Editing a nanobody against a Pedobacter sorting domain protein

Our target was the secretion system C-terminal sorting domain-containing protein from an unclassified Pedobacter.

The target sequence, possibly one domain of that protein: MATANKNLITTQSELGTDGLITERGIKAYPNPLKETLNVSWGSPDKIFLKSLDVYSVGGNRVFSMSYKPDERQATITFQQLPPGTYLLVGRYSDSKTETIKLIKY

The starting nanobody, numbered sequentially along its chain: QVQLQESGGGLVQSGGSLRLSCAASRNISSLNSMGWYRQAPGNQRELVASIFPADIRYYVDSVKGRFTISRDIAENTVYLQMNSLNPEDTAVYYCKGVEQYGYNPTNYWGKGTQVTVSS

A model of the two together, with the target as the first chain:
Amino acid sequence: MATANKNLITTQSELGTDGLITERGIKAYPNPLKETLNVSWGSPDKIFLKSLDVYSVGGNRVFSMSYKPDERQATITFQQLPPGTYLLVGRYSDSKTETIKLIKY
Amino acid sequence: QVQLQESGGGLVQSGGSLRLSCAASRNISSLNSMGWYRQAPGNQRELVASIFPADIRYYVDSVKGRFTISRDIAENTVYLQMNSLNPEDTAVYYCKGVEQYGYNPTNYWGKGTQVTVSS
Repeated sequence: MATANKNLITTQSELGTDGLITERGIKAYPNPLKETLNVSWGSPDKIFLKSLDVYSVGGNRVFSMSYKPDERQATITFQQLPPGTYLLVGRYSDSKTETIKLIKY
Repeated sequence: QVQLQESGGGLVQSGGSLRLSCAASRNISSLNSMGWYRQAPGNQRELVASIFPADIRYYVDSVKGRFTISRDIAENTVYLQMNSLNPEDTAVYYCKGVEQYGYNPTNYWGKGTQVTVSS
């Protein structure tokens, strides 16, 4: 079962005038990953990332977490999950999604 | 318990198309995911495509651009549109459904439908 730790870090990329990330975009690293995935995201005005889910490509959901509007990052631990391909799915408050293919070794 | 029934298999010429259907015995919106697998003679069953909530889709590399997974929640049915078929696509195709409470999945499988692609 994957677990998450939340940390507030503002990245410099694509920052607006107030220093907050103003464009959506999920970054996940390292990829490929061994055990721990760092995830960060940007949010346009009045849109935020509501949730992250991770699925194995065979259909099992191995991680699910909801986020508050002021959150911009998470750490996901893939403890004791098999090597393979996974999908990281982010859902924004406007119902749009982003998907990143993850490779775990 | 979910029962899955595939249909739409058959014989098709190379370069042709088929559409597979997988009817579920109850509301597929309660399933965490659904997918298609295939098994050719002498091989292990392998993933072809999966569909997840919000219609997030995954395809193995060998079928990307040729196959499309989709679903109709009102009809409790998942589809696999297969275009540009070649003989390597010949296999029995199985529908899979995953019911999951927390992290404890239950897998359901259909009986399979034969797809044969002639040269």

Every structure and binding outcome here was computed, and none was checked by experiment.

We began with P53S/I56L, and honestly, the prediction looked like a step backward. Both edits sat in the binder's CDR2. P53 had rested against the target's Y55, and serine traded that for a hydrogen bond to target R91. I56 had touched the target's V89 and T97, whereas leucine reached T99 instead. The binder's Y103 also lost target R61. The new contacts may have been poor compensation for the old packing, and the starting design remained our baseline.

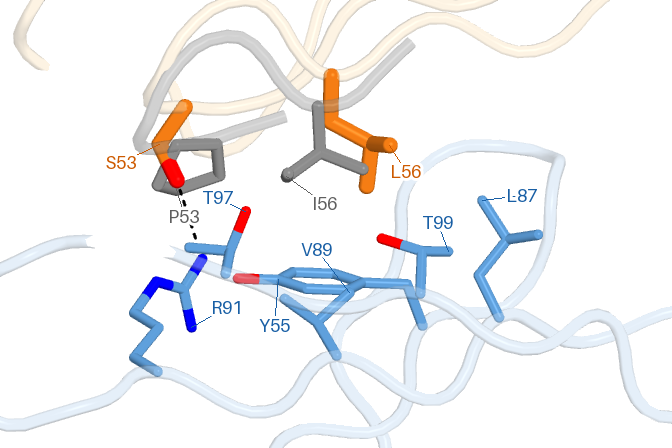
P53S/I56L near target Y55, R91, T97 and T99, with old side chains in gray, new ones in orange and target residues in blue. Dashes in these pictures mark polar contacts in a single prediction; the description keeps to bonds found in a majority of the models.

Should the binder carry Y58V/Y103N, the prediction went, its affinity would fall sharply. In CDR2, Y58 had covered the target's V57, T85 and L87, while in CDR3, Y103 had met the target's M1, R61 and V62. The variant could not be placed reliably. Removing both rings plausibly cost too much contact surface, though we could not divide the blame.

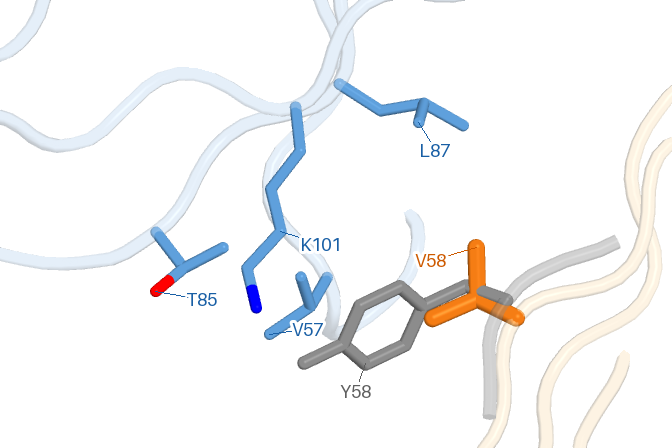
Y58V beside target V57, T85, L87 and K101.

Relative to the baseline, P53D/Y58F made the nanobody a poorer predicted binder. Phenylalanine kept the tyrosine's contacts with target V57, T85 and L87. Aspartate replaced proline's packing against target Y55 with a hydrogen bond, and added a salt bridge to target R91. Notice that a polar residue at 53 had again reached R91 in a variant that fared worse. Perhaps proline's rigid, nonpolar ring was worth more there.

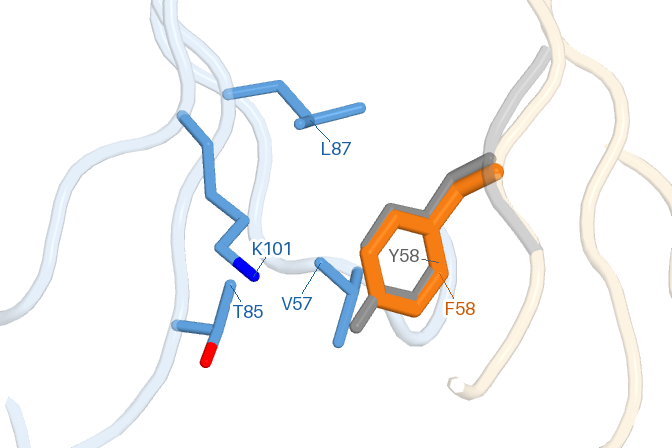
Y58F with target V57, T85, L87 and K101.

What S33D/F52Y/G102L did to modelled binding was weaken it greatly. In CDR1, S33 had hydrogen-bonded to the backbone of target G59. In CDR2, F52 had sat among the target's Y55, V57, G59 and L87, and in CDR3, G102 had only grazed target R61. No dependable arrangement emerged for the variant. A charge pressed against the target's backbone might have been costly, but that was only an inference.

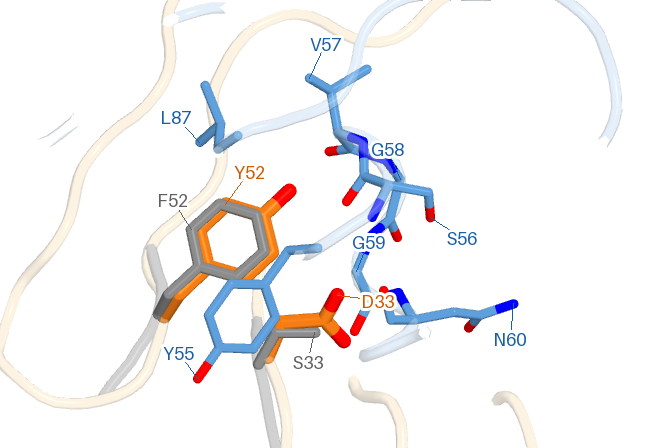
S33D and F52Y, laid onto the baseline's pose, near target Y55 through N60 and L87.

With S50R/Y58W, the binder ranked far below the baseline in predicted binding. The small S50 in CDR2 had made a hydrogen bond to the backbone of target V57, and the binder's Y58 had leaned on that same valine and on target T85 and L87. Both replacements were bulkier, so crowding was a reasonable guess, although there was no trustworthy complex to inspect.

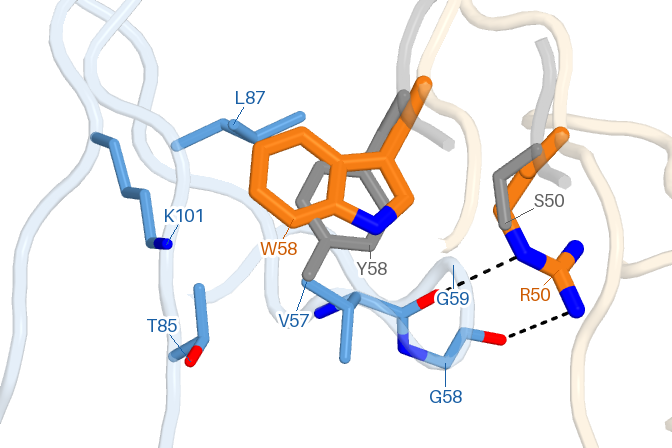
S50R/Y58W around target V57, G58, T85 and L87.

Judged against the baseline, the F52Y/I56W/Y103F variant's predicted hold was much looser. Tyrosine at 52 gained a hydrogen bond to the backbone of target V57 but stopped packing against V57 and G59. Tryptophan at 56 moved from the target's V89 and T97 to L87 and T99, hydrogen-bonding to the latter. Phenylalanine at 103 made no lasting contact. The added hydrogen bonds apparently did not cover the losses.

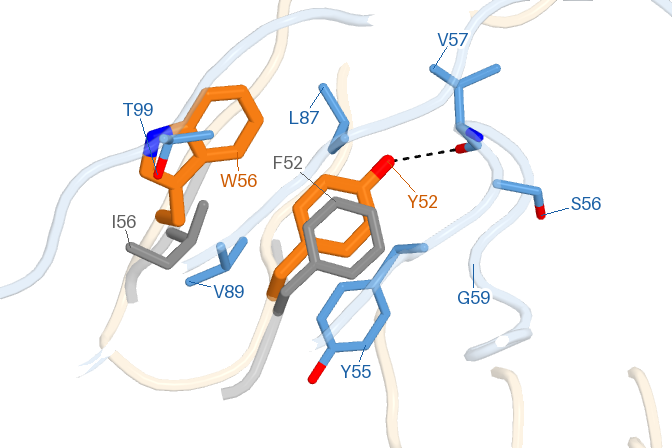
F52Y and I56W among target Y55, V57, L87 and T99.

Honestly, F52Y/A54T/Q100P looked like a long step backward in the prediction. Y52 again bonded to the backbone of target V57 and lost G59, while T54 in CDR2 pressed on target R91, which alanine had scarcely reached. In CDR3, Q100 had packed against target R61 and bonded to its backbone, and proline did neither. The binder's Y103 also lost target R61 and V62, and its P105 lost target N60, suggesting that the new proline had distorted CDR3.

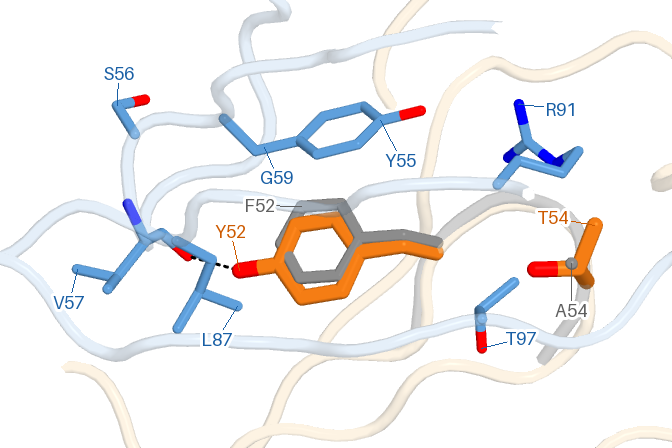
F52Y and A54T near target Y55, V57, L87 and R91.

Were the binder to carry N32G/F52V, its affinity was expected to hold about steady. Glycine in CDR1 gave up N32's hydrogen bond to the backbone of target G59, and valine kept only target Y55 among F52's partners. Meanwhile the binder's Y103 left target R61 but gained F63 and a hydrogen bond to the backbone of S64, which may have offset those losses. We kept the baseline.

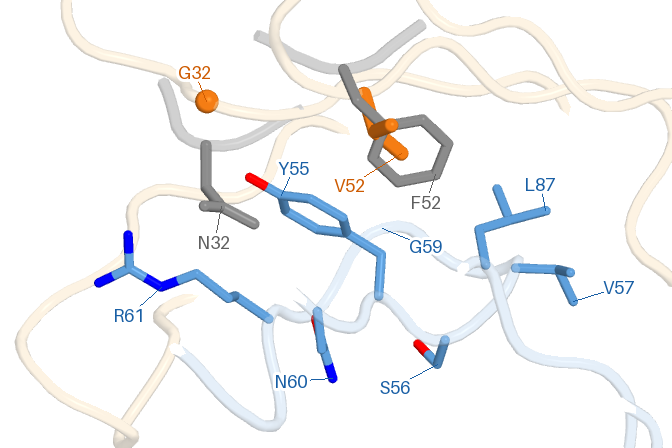
N32G/F52V with target Y55, V57, G59 and L87.

Relative to the baseline, S33T/K96A/Y103I made a far poorer binder in the calculation. Threonine preserved serine's packing and hydrogen bond at target G59. But alanine in CDR3 removed K96's hydrogen bond to the backbone of target G58, and isoleucine lost the tyrosine's contacts with target M1, R61 and V62. The visible damage lay in CDR3, though no single edit could be held responsible.

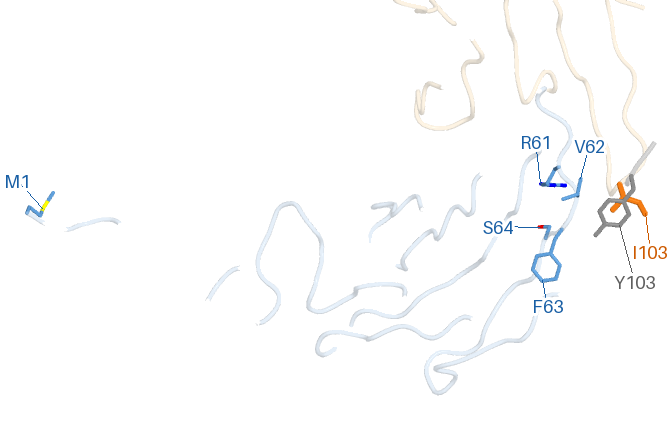
Y103I beside target M1, R61, V62, F63 and S64.

What N32S/Q100E did to predicted binding was weaken it. The shorter serine lost the hydrogen bond to the backbone of target G59. Glutamate kept glutamine's contacts with target R61 and added a salt bridge, but the binder's Y103 came away from target R61 and V62. So pairing opposite charges was not enough, possibly because neighboring packing suffered.

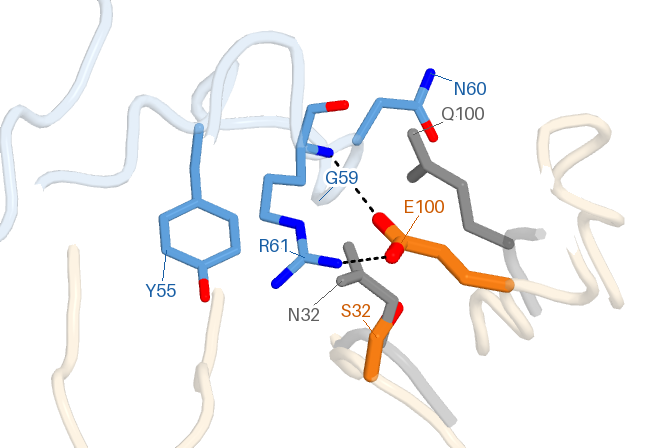
N32S/Q100E near target Y55, G59, N60 and R61.

With I56H/Q100S/Y103F, the nanobody was predicted to rank far below the baseline as a binder. These edits changed the side chains facing the target's V89 and T97 on one side and its R61 and V62 on the other. Disturbing both areas at once may have been too much, but the variant's placement was too uncertain to tell us.

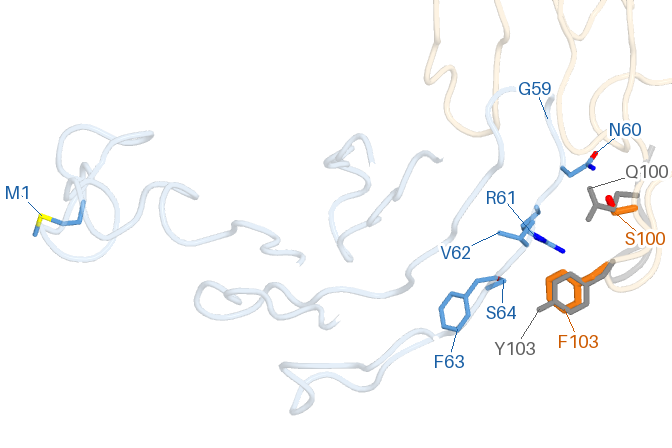
Q100S and Y103F with target M1 and G59 through S64.

Judged against the baseline, the N32Q/F52M/Q100W variant's modelled hold was firmer. Q32 lost the hydrogen bond to target G59, and methionine kept the target's Y55, G59 and L87 while releasing V57. Tryptophan gave up the backbone bond to target R61 but spread across Y55, N60 and R61. Elsewhere, binder Y103 exchanged target R61 for F63, and binder V98 lost target G59. The broad indole ring was a plausible source of the gain, although it was not tested alone. All three edits went into the new baseline.

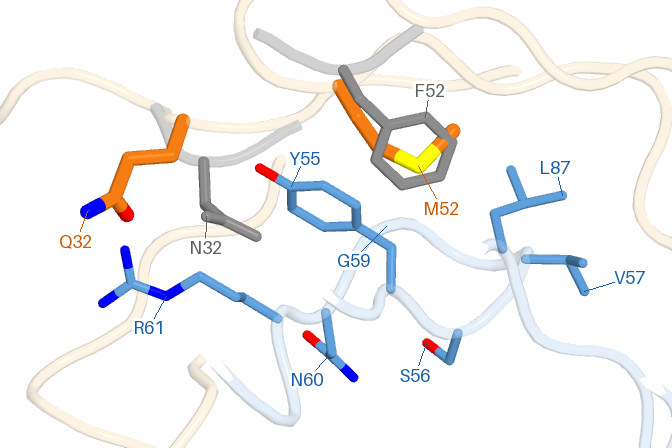
N32Q and F52M among target Y55, V57, G59 and L87.

Honestly, A54P/I56V/Y58W looked like a wash in predicted binding against that new baseline. Where alanine had brushed target R91, proline settled against R91 and T97. Valine kept isoleucine's contact with target V89, and tryptophan added target T85 and K101 to V57 and L87. The backbone of binder G102 also bonded to target R61. The contacts did not explain the lack of benefit, and these edits were left behind.

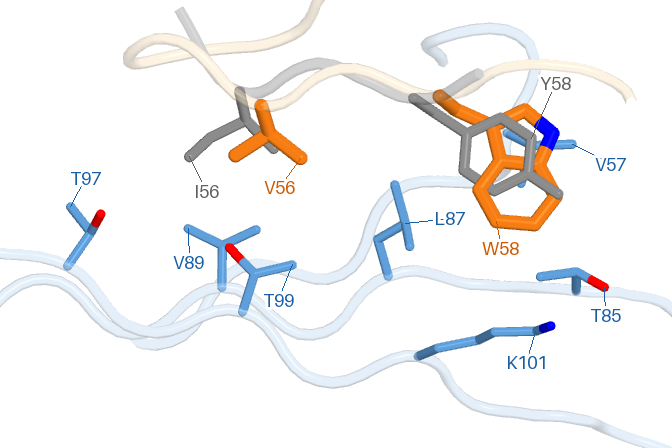
I56V and Y58W near target V57, T85, L87, V89 and K101.

Should the binder carry Y103Q/P105K, its affinity was predicted to fall steeply. Glutamine lost the tyrosine's packing against the target's V62 and F63. Lysine still touched target N60, as proline had, but it brought charge and flexibility into CDR3. The lost ring, the altered loop or both could have accounted for the drop.

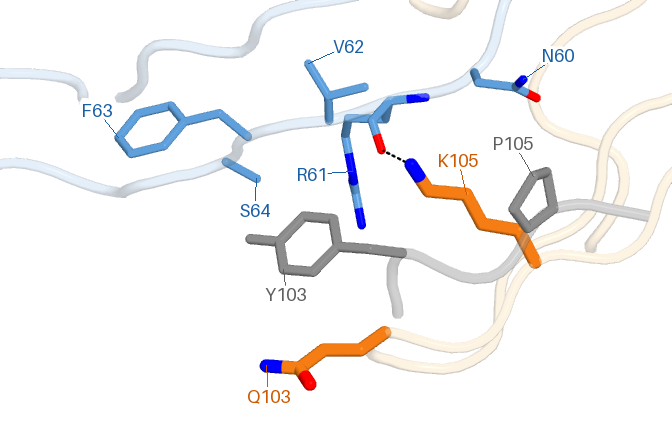
Y103Q/P105K beside target N60 through S64.

Relative to the baseline, I56L/Y103S/P105V made a roughly equivalent predicted binder. Serine lost target V62 and F63, and valine only skimmed target N60. However, leucine exchanged target V89 for Y55, L87 and T99. The binder's framework L47 and its S50 also gained target G58, and its V98 gained target N60. Y103 was therefore replaceable in this combination, perhaps because packing grew elsewhere. The baseline stayed put.

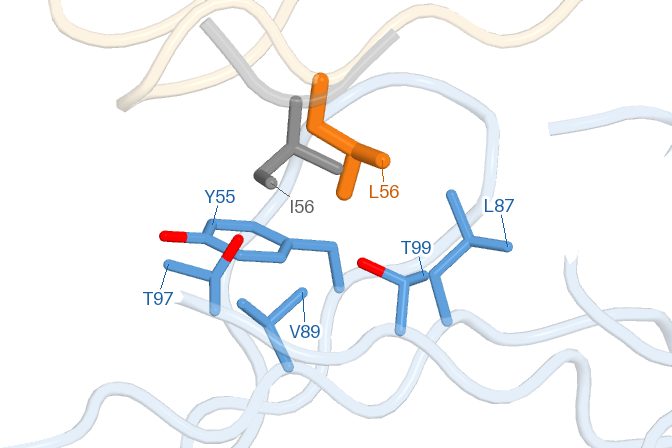
I56L with target Y55, L87, V89, T97 and T99.

What S50G/M52Y did to computed binding was strengthen it. Glycine surrendered serine's hydrogen bond to the backbone of target V57, and tyrosine supplied one of its own, while adding V57 to methionine's packing partners, target Y55, G59 and L87. Binder V98 regained target G59. Recall that the earlier Y52 variants had fared badly, all with S50 present and with other edits alongside. Removing the serine side chain may have made room for the tyrosine. Both edits were carried into the baseline.

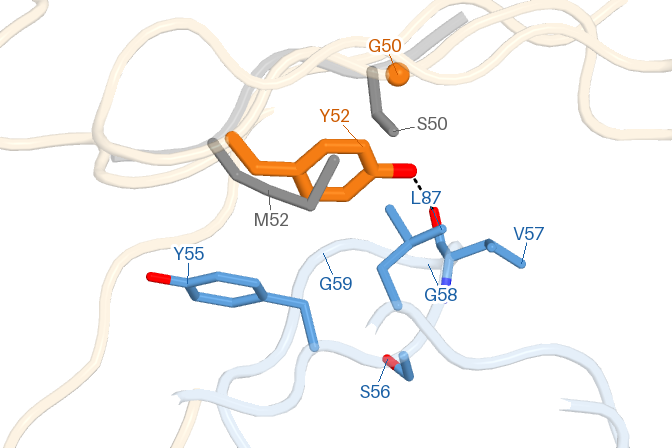
S50G/M52Y around target Y55 through G59 and L87.

With S33K/Y103H, predicted binding ranked far below this updated baseline. S33 had still been bonded to the backbone of target G59, and Y103 had lain along the target's R61, V62 and F63, bonding to the backbone of S64. The variant found no convincing position on the target. As with aspartate earlier, a charged residue at 33 may have fitted poorly, though histidine could also have contributed.

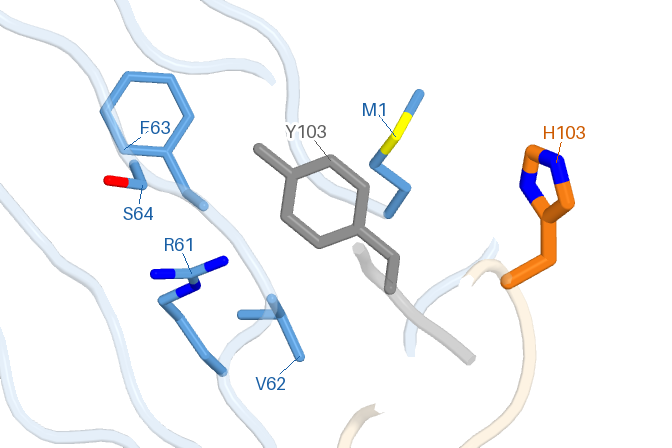
Y103H, laid onto the baseline's pose, near target M1 and R61 through S64.

Judged against the baseline, the Y52F/P105D variant's hold was predicted to be much looser. Phenylalanine kept the ring's packing but, lacking the hydroxyl, lost the bond to the backbone of target V57. Aspartate stayed against target N60 and added a hydrogen bond, and binder W100 gained one to the backbone of target G59. The missing hydroxyl, or a charge replacing proline, may have outweighed those gains.

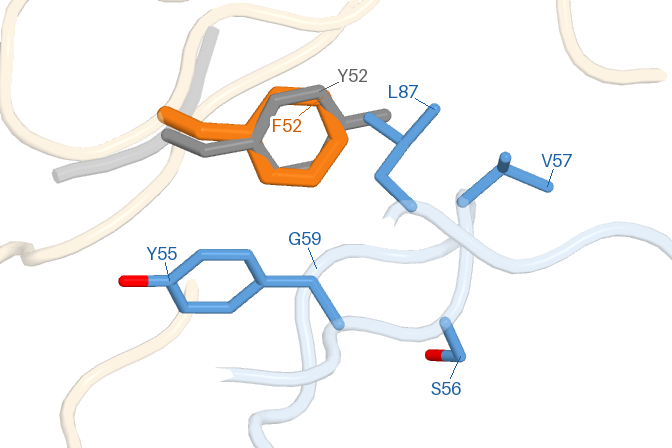
Y52F beside target Y55, S56, V57, G59 and L87.

Honestly, V98L/W100Q looked like a large step backward for predicted affinity. Leucine in CDR3 kept target G59 and added N60. Glutamine touched the target's N60 and R61 and hydrogen-bonded to both, and binder Q32 bonded to the backbone of target G59. Yet target Y55 lost its contacts with both binder positions 100 and 52. That supported the idea that aromatic packing here was worth more than extra polar bonds.

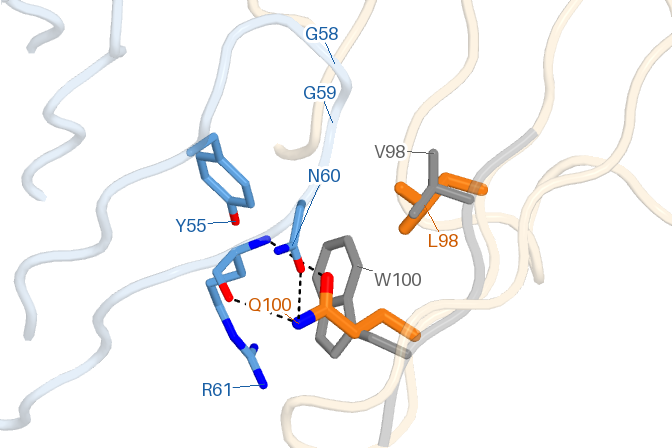
V98L/W100Q with target Y55, G58, G59, N60 and R61.

The best design overall was thus the starting nanobody with N32Q/S50G/F52Y/Q100W. It was predicted to bind better than the start, with a confidently modelled interface.

Its sequence: QVQLQESGGGLVQSGGSLRLSCAASRNISSLQSMGWYRQAPGNQRELVAGIYPADIRYYVDSVKGRFTISRDIAENTVYLQMNSLNPEDTAVYYCKGVEWYGYNPTNYWGKGTQVTVSS

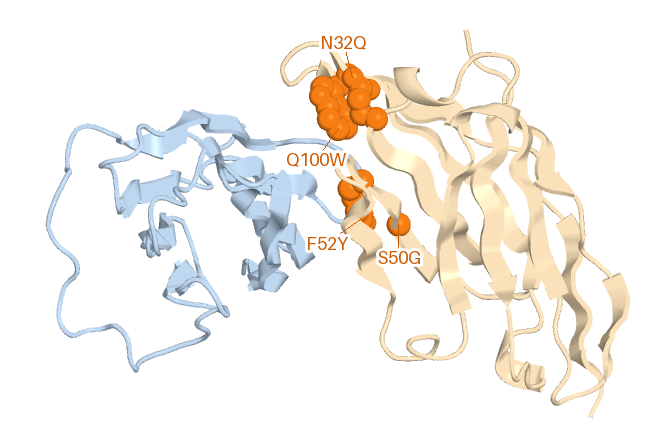
The whole final complex, with the target in pale blue, the binder in pale orange and the side chains changed by N32Q/S50G/F52Y/Q100W as orange spheres.

So what did this target want? The predictions favored aromatic packing around its V57 to R61 loop and the neighboring Y55 and L87, together with hydrogen bonds to that loop's backbone. On the binder, that meant tryptophan at 100 and tyrosine at 52, paired with glycine at 50. A small serine at 33 and lysine at 96 supplied further backbone bonds, while the one from 32 was dispensable. Around these, the better designs kept nonpolar side chains at 47, 56 and 98, proline at 53 and 105, and aromatic rings at 58 and 103.

The predictions argued against polar replacements at binder position 53, charges at 33 or 105, arginine at 50 and proline at 100. Replacing the binder's Y103 accompanied a large loss in all but one combination, where packing increased elsewhere. Because the edits always came in groups, these preferences remained inferences, but again and again a new hydrogen bond or salt bridge failed to improve predicted binding when existing packing was lost with it.